# Editing a minibinder against an actinomycete methyltransferase

The target is a class I SAM-dependent methyltransferase from Actinomycetes.

Target sequence: MTWNGDEYQARFDRIAAEGGDVHGEAALVRSFAPATVLDAGCGTGRVAIELARHEIAVVGVDVDEAMLATARRRAPQIRWHRHDLAGLDLGLLFDVVVMAGNVPLFTAPGTEAALVAGVAGHVRPGGRLVAGFSLDRGYTLADYDAHCRAAGLALEARYATWSRAPFADGDYAVSVHRKP

Starting binder: MKYNIKHLVEPFAEFGATEEEIVSIVQNLAERMRARGFSDEEVVDQLEYRFGIEFTEEQVEELYEIMESV

Folding the sequences together gives this model.
């Protein structure tokens, strides 16, 4: 059964009231009620660890070994993989794939399509790709949406913040794409 | 060590990060973000985001010294 937008907002608000999520990334992801999440570009594991506290099966991936070393020390029970997101193939599908904190901007300019294809390939049918990144840094929402479409995903929602503020002409966007 | 990171050891120690890992994290992030036109101040903001730390002024100065090497 699919929830409508009001139901997702109500779930987010209840989760956010629990506290413990500094920026709202985990609350937004949890509002979709996923059983499985890929934290793509997980860094120190902050988002993955918070999701795992809520009985979600999480896998974290990052290319930066020093970041992953900290994630592994903080939460050795979570599966952490060191890999470039471009060309990523874990052989797994997830209810939600999340790129929190400018992940598409951290790949070399001109390699964004490969990064999006890699992470989108891990979204199960009916699942979602969620990404937040700064605008006006050389990778546009139009290009991001086109890359998502090429990977079989369609834009579902766009916000100015991880807490679902309305998107207008800001310098940051949180985008939700869905795999039909 | 070529960098004075005296004030960075404590906040990163809670993550089990070695001095070499601190330097590597900062250098790699600065290199990638500068390629997108981010300022060094914005690199510090991204580090605060990733680690959930609010850096002191002294810590920011030490971060900037690491970034100058990139």
């Amino acid at each position: 059964m699919t929830w409508n937008g009001d139901e997702y907002q109500a779930r987010f608000d209840r989760i956010a009231a629990e506290g413990g999520d500094v920026h709202g990334e985990a609350a937004l992801v949890r509002s979709f009620a996923p059983a499985t999440v890929l934290d793509a570009g997980c860094g120190t594991g902050r988002v993955a660890i918070e999701l795992a506290r809520h009985e979600i099966a999480v896998v974290g991936v990052d290319v930066d070994e020093a970041m992953l070393a900290t994630a592994r020390r903080r939460a050795p029970q979570i599966r952490w993989h060191r890999h470039d997101l471009a060309g990523l193939d874990l052989g797994l599908l997830f209810d939600v794939v999340v790129m929190a904190g400018n992940v598409p901007l951290f790949t070399a300019p001109g390699t964004e399509a490969a990064l999006v294809a890699g992470v989108a390939g891990h979204v199960r049918p009916g699942g979602r790709l969620v990404a937040g990144f700064s605008l006006d840094r050389g990778y546009t929402l139009a290009d991001y949406d086109a890359h998502c479409r090429a990977a079989g995903l369609a834009l579902e929602a766009r916000y100015a913040t991880w807490s679902r503020a309305p998107f207008a002409d800001g310098d940051y966007a949180v985008s939700v794409h869905r795999k039909p | 060590m070529k960098y004075n990171i005296k004030h960075l050891v404590e906040p990163f120690a809670e993550f089990g990060a070695t001095e070499e890992e601190i330097v590597s994290i900062v250098q790699n992030l600065a290199e990638r973000m500068r390629a997108r036109g981010f300022s060094d101040e914005e690199v510090v903001d991204q580090l605060e985001y990733r680690f959930g730390i609010e850096f002191t002024e002294e810590q920011v100065e030490e971060l900037y010294e690491i970034m100058e090497s990139v």

All structures and binding outcomes described here are computational predictions, not experimental measurements.

## The binder's helices and connecting loops

The first mutant combines Ala17Val and Arg32Leu, and it ranks far worse than the parent sequence. In helix 2, binder Arg32 forms a salt bridge with target Asp64 and lies against target Phe106; uncharged, shorter leucine keeps neither contact. The binder's loop residue Ala17 only grazes the target, and valine finds no steady partner. Either edit could be responsible.

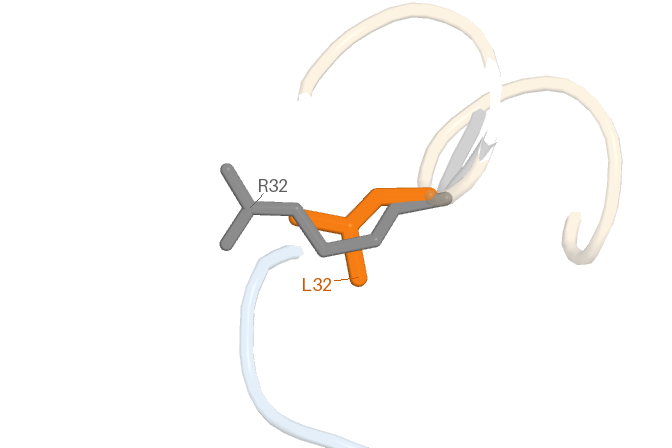
Arg32Leu, with the old binder overlaid on the new pose: the old side chain is gray, the new one orange, and no target residue (blue in other close-ups) is near enough to draw. Only one of the repeated predictions is pictured each time, with dashes for its possible hydrogen bonds; the text goes by what most predictions agree on, which may be fewer bonds.

With Phe38Leu and Phe51Tyr, predicted affinity decreases sharply. Binder Phe38, in the loop after helix 2, rests on target Leu105, Ser134 and Arg137, while Phe51 in helix 3 covers target Thr44 and Met67. Shrinking one side chain or adding a hydroxyl to the other could spoil the fit, but the mutant cannot be placed reliably.

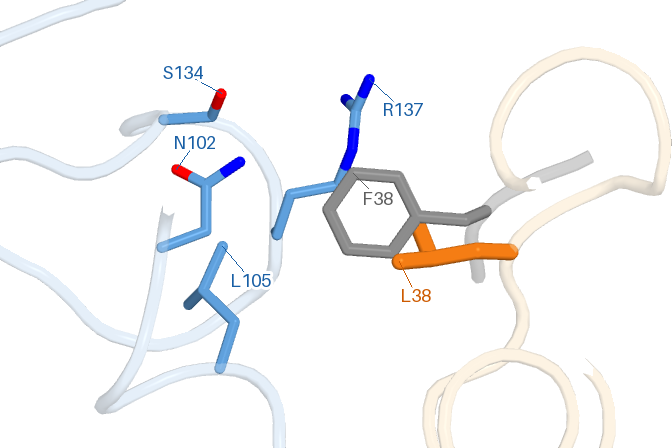
Phe38Leu beside target Asn102, Leu105, Ser134 and Arg137.

Arg32Phe with Tyr49Phe also ranks far worse. Binder Tyr49, in helix 3, sits among target His23, Glu25, Ala100 and Gly101 and hydrogen-bonds to Glu25. Phenylalanine lacks its hydroxyl, and the other edit removes the charge that pairs with target Asp64. The model settles on no convincing arrangement, so both explanations remain tentative.

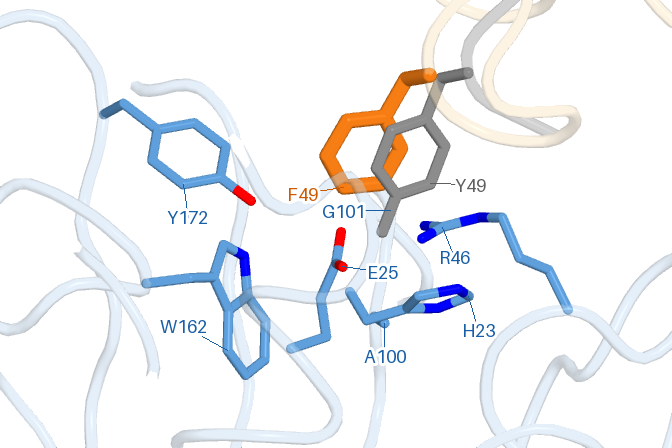
Tyr49Phe among target His23, Glu25, Arg46, Gly101 and Trp162.

Gly37Lys is predicted to bind more tightly and becomes the parent sequence. The contacts do not explain why: either loop residue makes a backbone hydrogen bond to target Arg137, and binder Arg32 actually loses its salt bridge to target Asp64. That bridge is evidently dispensable here.

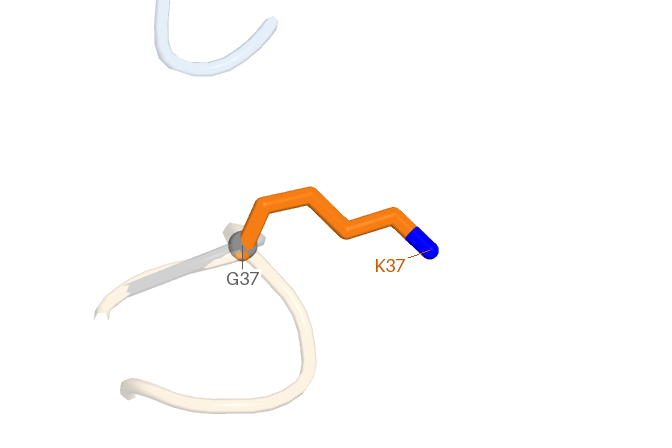
Gly37Lys, with no target residue close enough to draw.

The pair Arg36Lys and Arg50Ile is predicted to destabilize the complex greatly. From its loop, binder Arg36 hydrogen-bonds to the backbone of target Leu105 and Thr107, packs against Leu105 and Pro109, and forms a salt bridge with Glu112. Lysine retains only the Leu105 hydrogen bond. In helix 3, isoleucine gives up binder Arg50's hydrogen bonds to target Gly41, Gly101 and Thr44, making a backbone bond to target Arg46 instead.

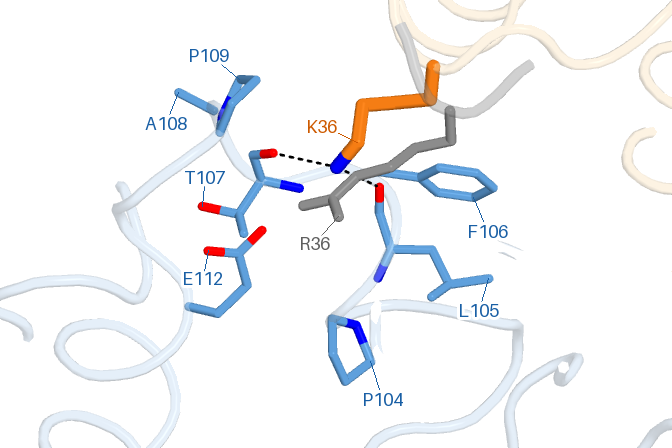
Arg36Lys beside the target's Pro104 to Pro109 segment and Glu112.

Glu54Asp leaves predicted affinity essentially unchanged and is not kept. This binder loop position makes no lasting target contact with either acidic side chain.

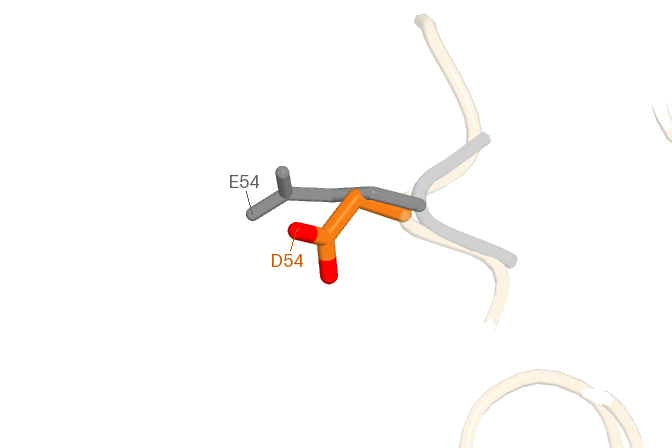
Glu54Asp, with no target residue within drawing range.

The Ala17Asn mutant ranks worse. Asparagine turns a glancing contact into a hydrogen bond with target Thr70, and binder Phe15 gains a backbone bond to target Arg73. These gains do not account for the result; perhaps they fail to repay the cost of desolvation or loop adjustment.

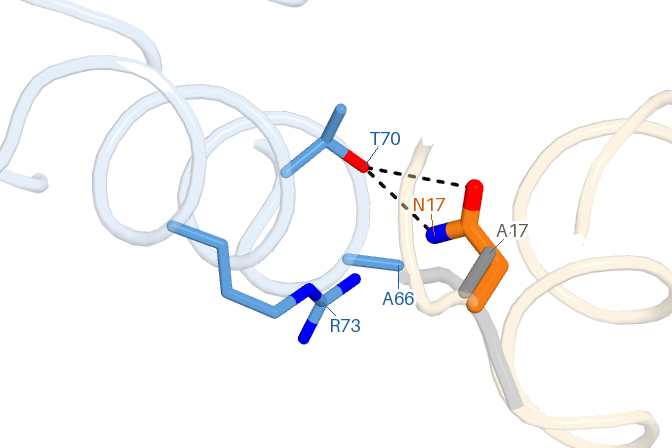
Ala17Asn near target Ala66, Thr70 and Arg73.

## Around target Met67 and the Leu105 loop

Combining Arg36Met with Phe51Gln gives a mutant predicted to bind far more weakly. Methionine cannot reproduce arginine's polar contacts around target Leu105 and Glu112, and glutamine brings a polar amide to a site where a ring packed against target Met67. With no trustworthy placement of the binder, both reasons are inferences.

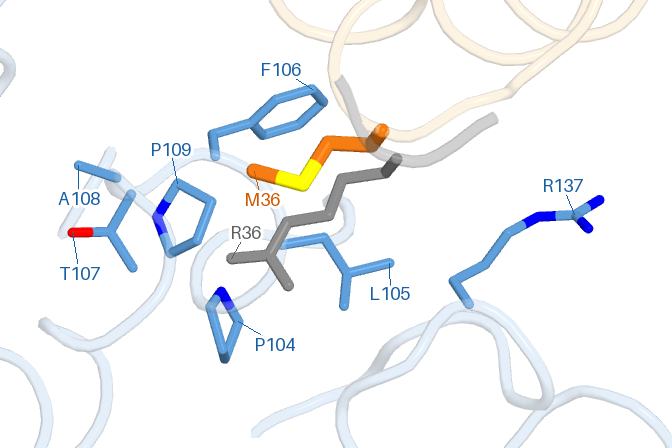
Arg36Met near target Leu105, Phe106, Thr107 and Pro109.

Arg36Lys alone ranks far worse. Lysine keeps the salt bridge to target Glu112 and still touches Leu105, but loses the hydrogen bonds to the target backbone and the packing on Pro109. Binder Leu29 also leaves target Phe106. Charge alone therefore seems insufficient: arginine's broad guanidinium can probably engage backbone carbonyls and a carboxylate together in a way lysine's amine cannot.

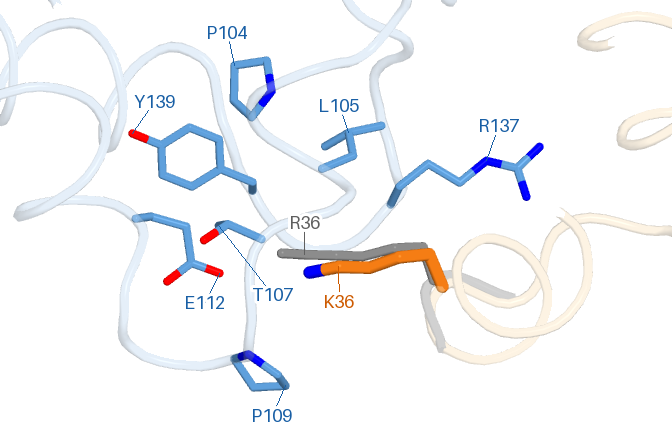
Arg36Lys with target Leu105, Thr107, Pro109 and Glu112.

Predicted affinity decreases steeply with Phe51Met. Methionine loses the ring's packing on target Thr44 and Met67 and merely brushes target Arg46, while binder Glu21, Arg36 and Arg50 also shed contacts. Since methionine is itself hydrophobic, the site probably needs phenylalanine's flat, rigid shape.

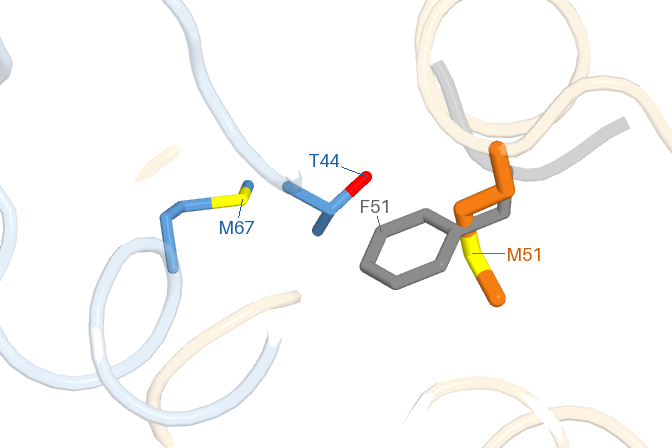
Phe51Met beside target Thr44 and Met67.

His7Lys with Arg50Tyr ranks about level with the parent sequence, which stays in place. Position 7, in helix 1, has no steady target contact either way. Binder Tyr50 keeps the backbone bond to target Thr44 and trades the bonds to target Gly41 and Gly101 for packing on Met67, possibly an even exchange.

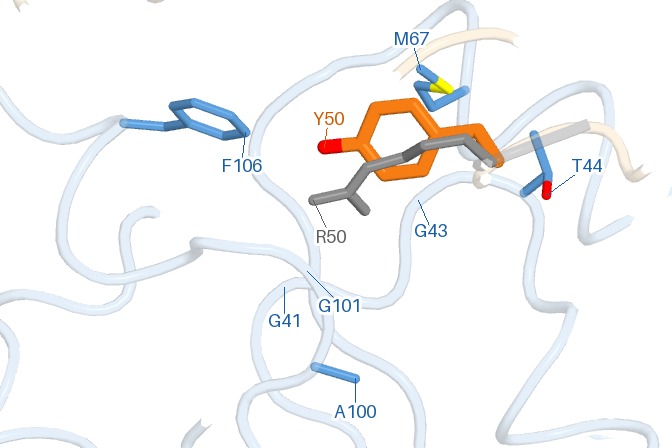
Arg50Tyr near target Gly41, Thr44, Met67 and Gly101.

Together, Leu29Phe and Lys37Ala are predicted to stabilize the complex, and both enter the parent sequence. In helix 2, binder Leu29 touches only target Phe106, whereas the larger ring also reaches target Met67. Ala37 preserves the backbone bond to target Arg137. Binder Asn28 and Arg36 gain hydrogen bonds to target Asp64 and Pro104 respectively, while binder Arg50 loses its bond to target Gly41. Fuller hydrophobic packing is a plausible cause, though neither edit is tested alone.

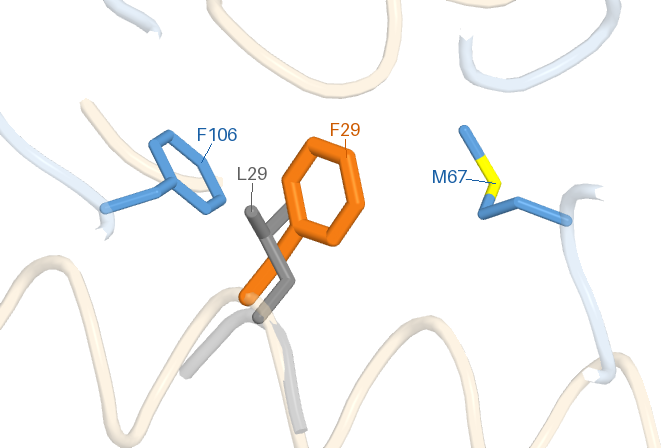
Leu29Phe with target Met67 and Phe106.

The mutant carrying Arg36Leu and Arg50Met is predicted to bind much more weakly. Leu36 touches target Phe106 and makes a backbone bond to target Arg137, but arginine's polar network is gone. Met50 exchanges the bond to target Gly101 for packing on Met67 and a backbone bond to Arg46. Given the result for Arg36Lys alone, position 36 is the likelier cause.

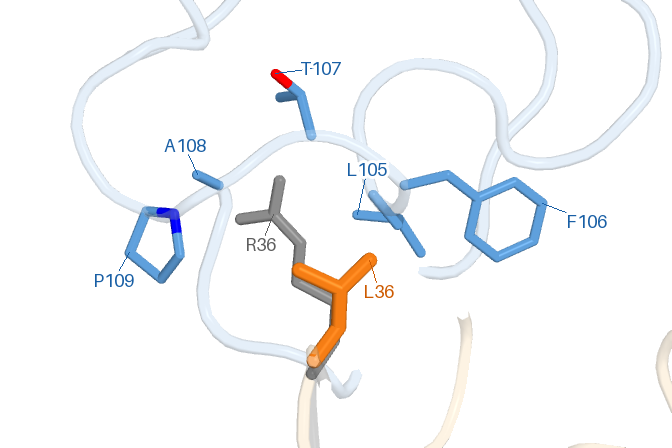
Arg36Leu beside target Leu105 to Pro109, with the old binder overlaid on the new pose.

## The Pro109 edge and neighboring contacts

Ala35Leu with Phe38Tyr ranks far worse. Like alanine, binder Leu35 only skims target Pro109. Tyr38 stays on target Arg137 but loses Leu105 and Ser134, and distant binder Phe15 loses target Thr44 and Thr70. The added hydroxyl may fit poorly and shift the binder, although the leucine could contribute.

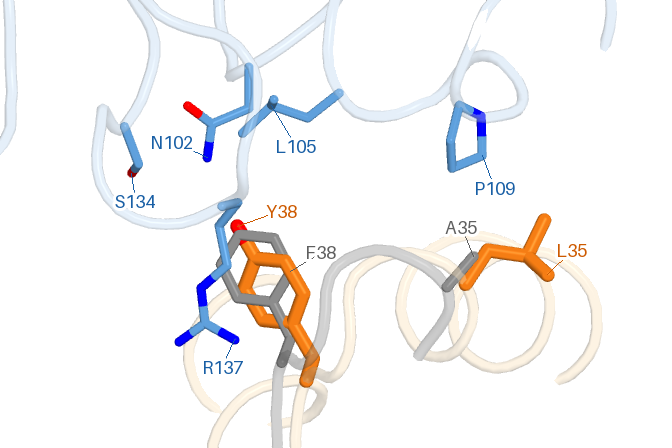
Phe38Tyr and Ala35Leu near target Leu105, Pro109, Ser134 and Arg137.

For Ile25Leu with Arg50Ile, predicted affinity decreases heavily. Binder Ile25, in helix 2, packs against target Ala66 and Met67, where leucine's different branching might fit less well. Isoleucine at 50 lacks a polar side chain for the backbone of target Gly101. The mutant's position is too uncertain to check either idea.

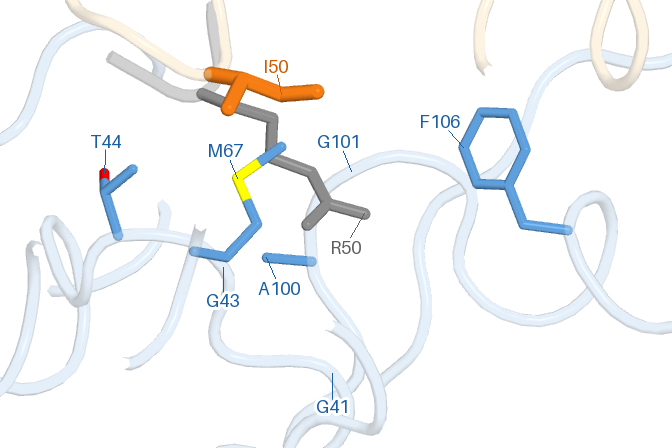
Arg50Ile near target Thr44, Met67, Gly101 and Phe106.

Met1Ser with Ala35Pro ranks better, and both edits are kept. The binder's first residue has no stable target contact before or after. Pro35 packs against target Pro109, which alanine hardly reaches, and may also stiffen the binder loop bearing Arg36. That makes proline the likelier contributor, though its effect is not isolated.

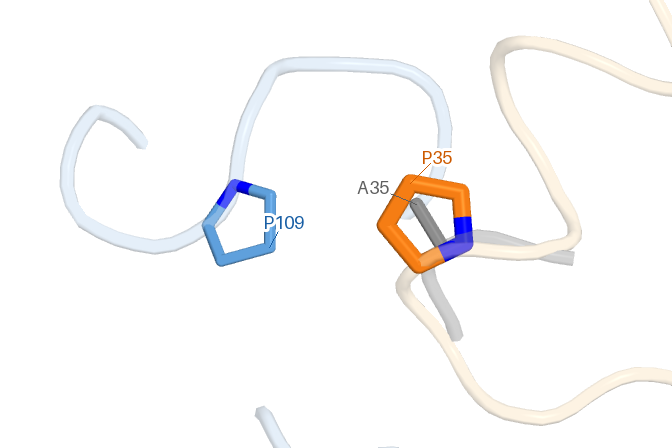
Ala35Pro against target Pro109.

## The assembled interface

This last mutant is the best overall. It carries Met1Ser, Leu29Phe, Ala35Pro and Gly37Ala, ranks far better than the starting binder, and has a confidently predicted interface.

Final sequence: SKYNIKHLVEPFAEFGATEEEIVSIVQNFAERMRPRAFSDEEVVDQLEYRFGIEFTEEQVEELYEIMESV

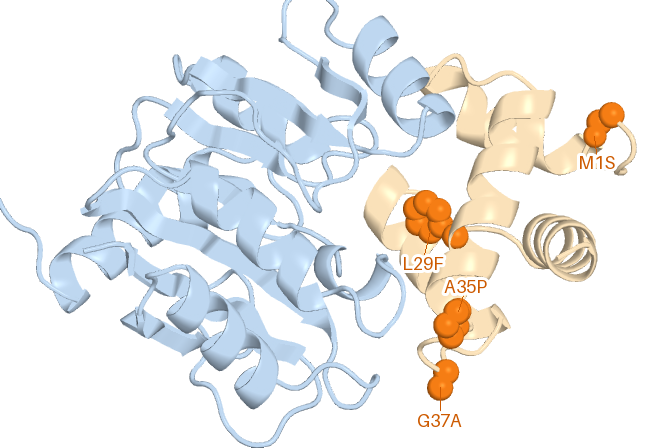
The final complex, with the target pale blue, the binder pale orange and side chains that differ from the start shown as orange spheres.

The predictions most clearly favor arginine at binder position 36, linking the target's Pro104 to Thr107 backbone with Glu112, and phenylalanine at 51, covering target Thr44 and Met67. Even the conservative edits Arg36Lys and Phe51Met are best avoided.

On evidence from paired edits, they also favor binder Phe29 spanning target Met67 and Phe106, and Pro35 against target Pro109. Binder Ile25, Arg32, Phe38 and Tyr49 are worth preserving, though each is only ever changed alongside another residue. Binder Phe15 and Gln46, and the salt bridges from binder Glu21 and Glu42 to target Arg73 and Arg137, persist but are untested.

Position 37 contacts the target through its backbone and accepts lysine or alanine, while positions 1, 7 and 54 appear permissive. Position 50 seems to accept arginine or tyrosine, and position 17 fares better as alanine than asparagine. Overall, the predictions favor snug hydrophobic packing around an intact Arg36 network, and an extra hydrogen bond does not guarantee a gain.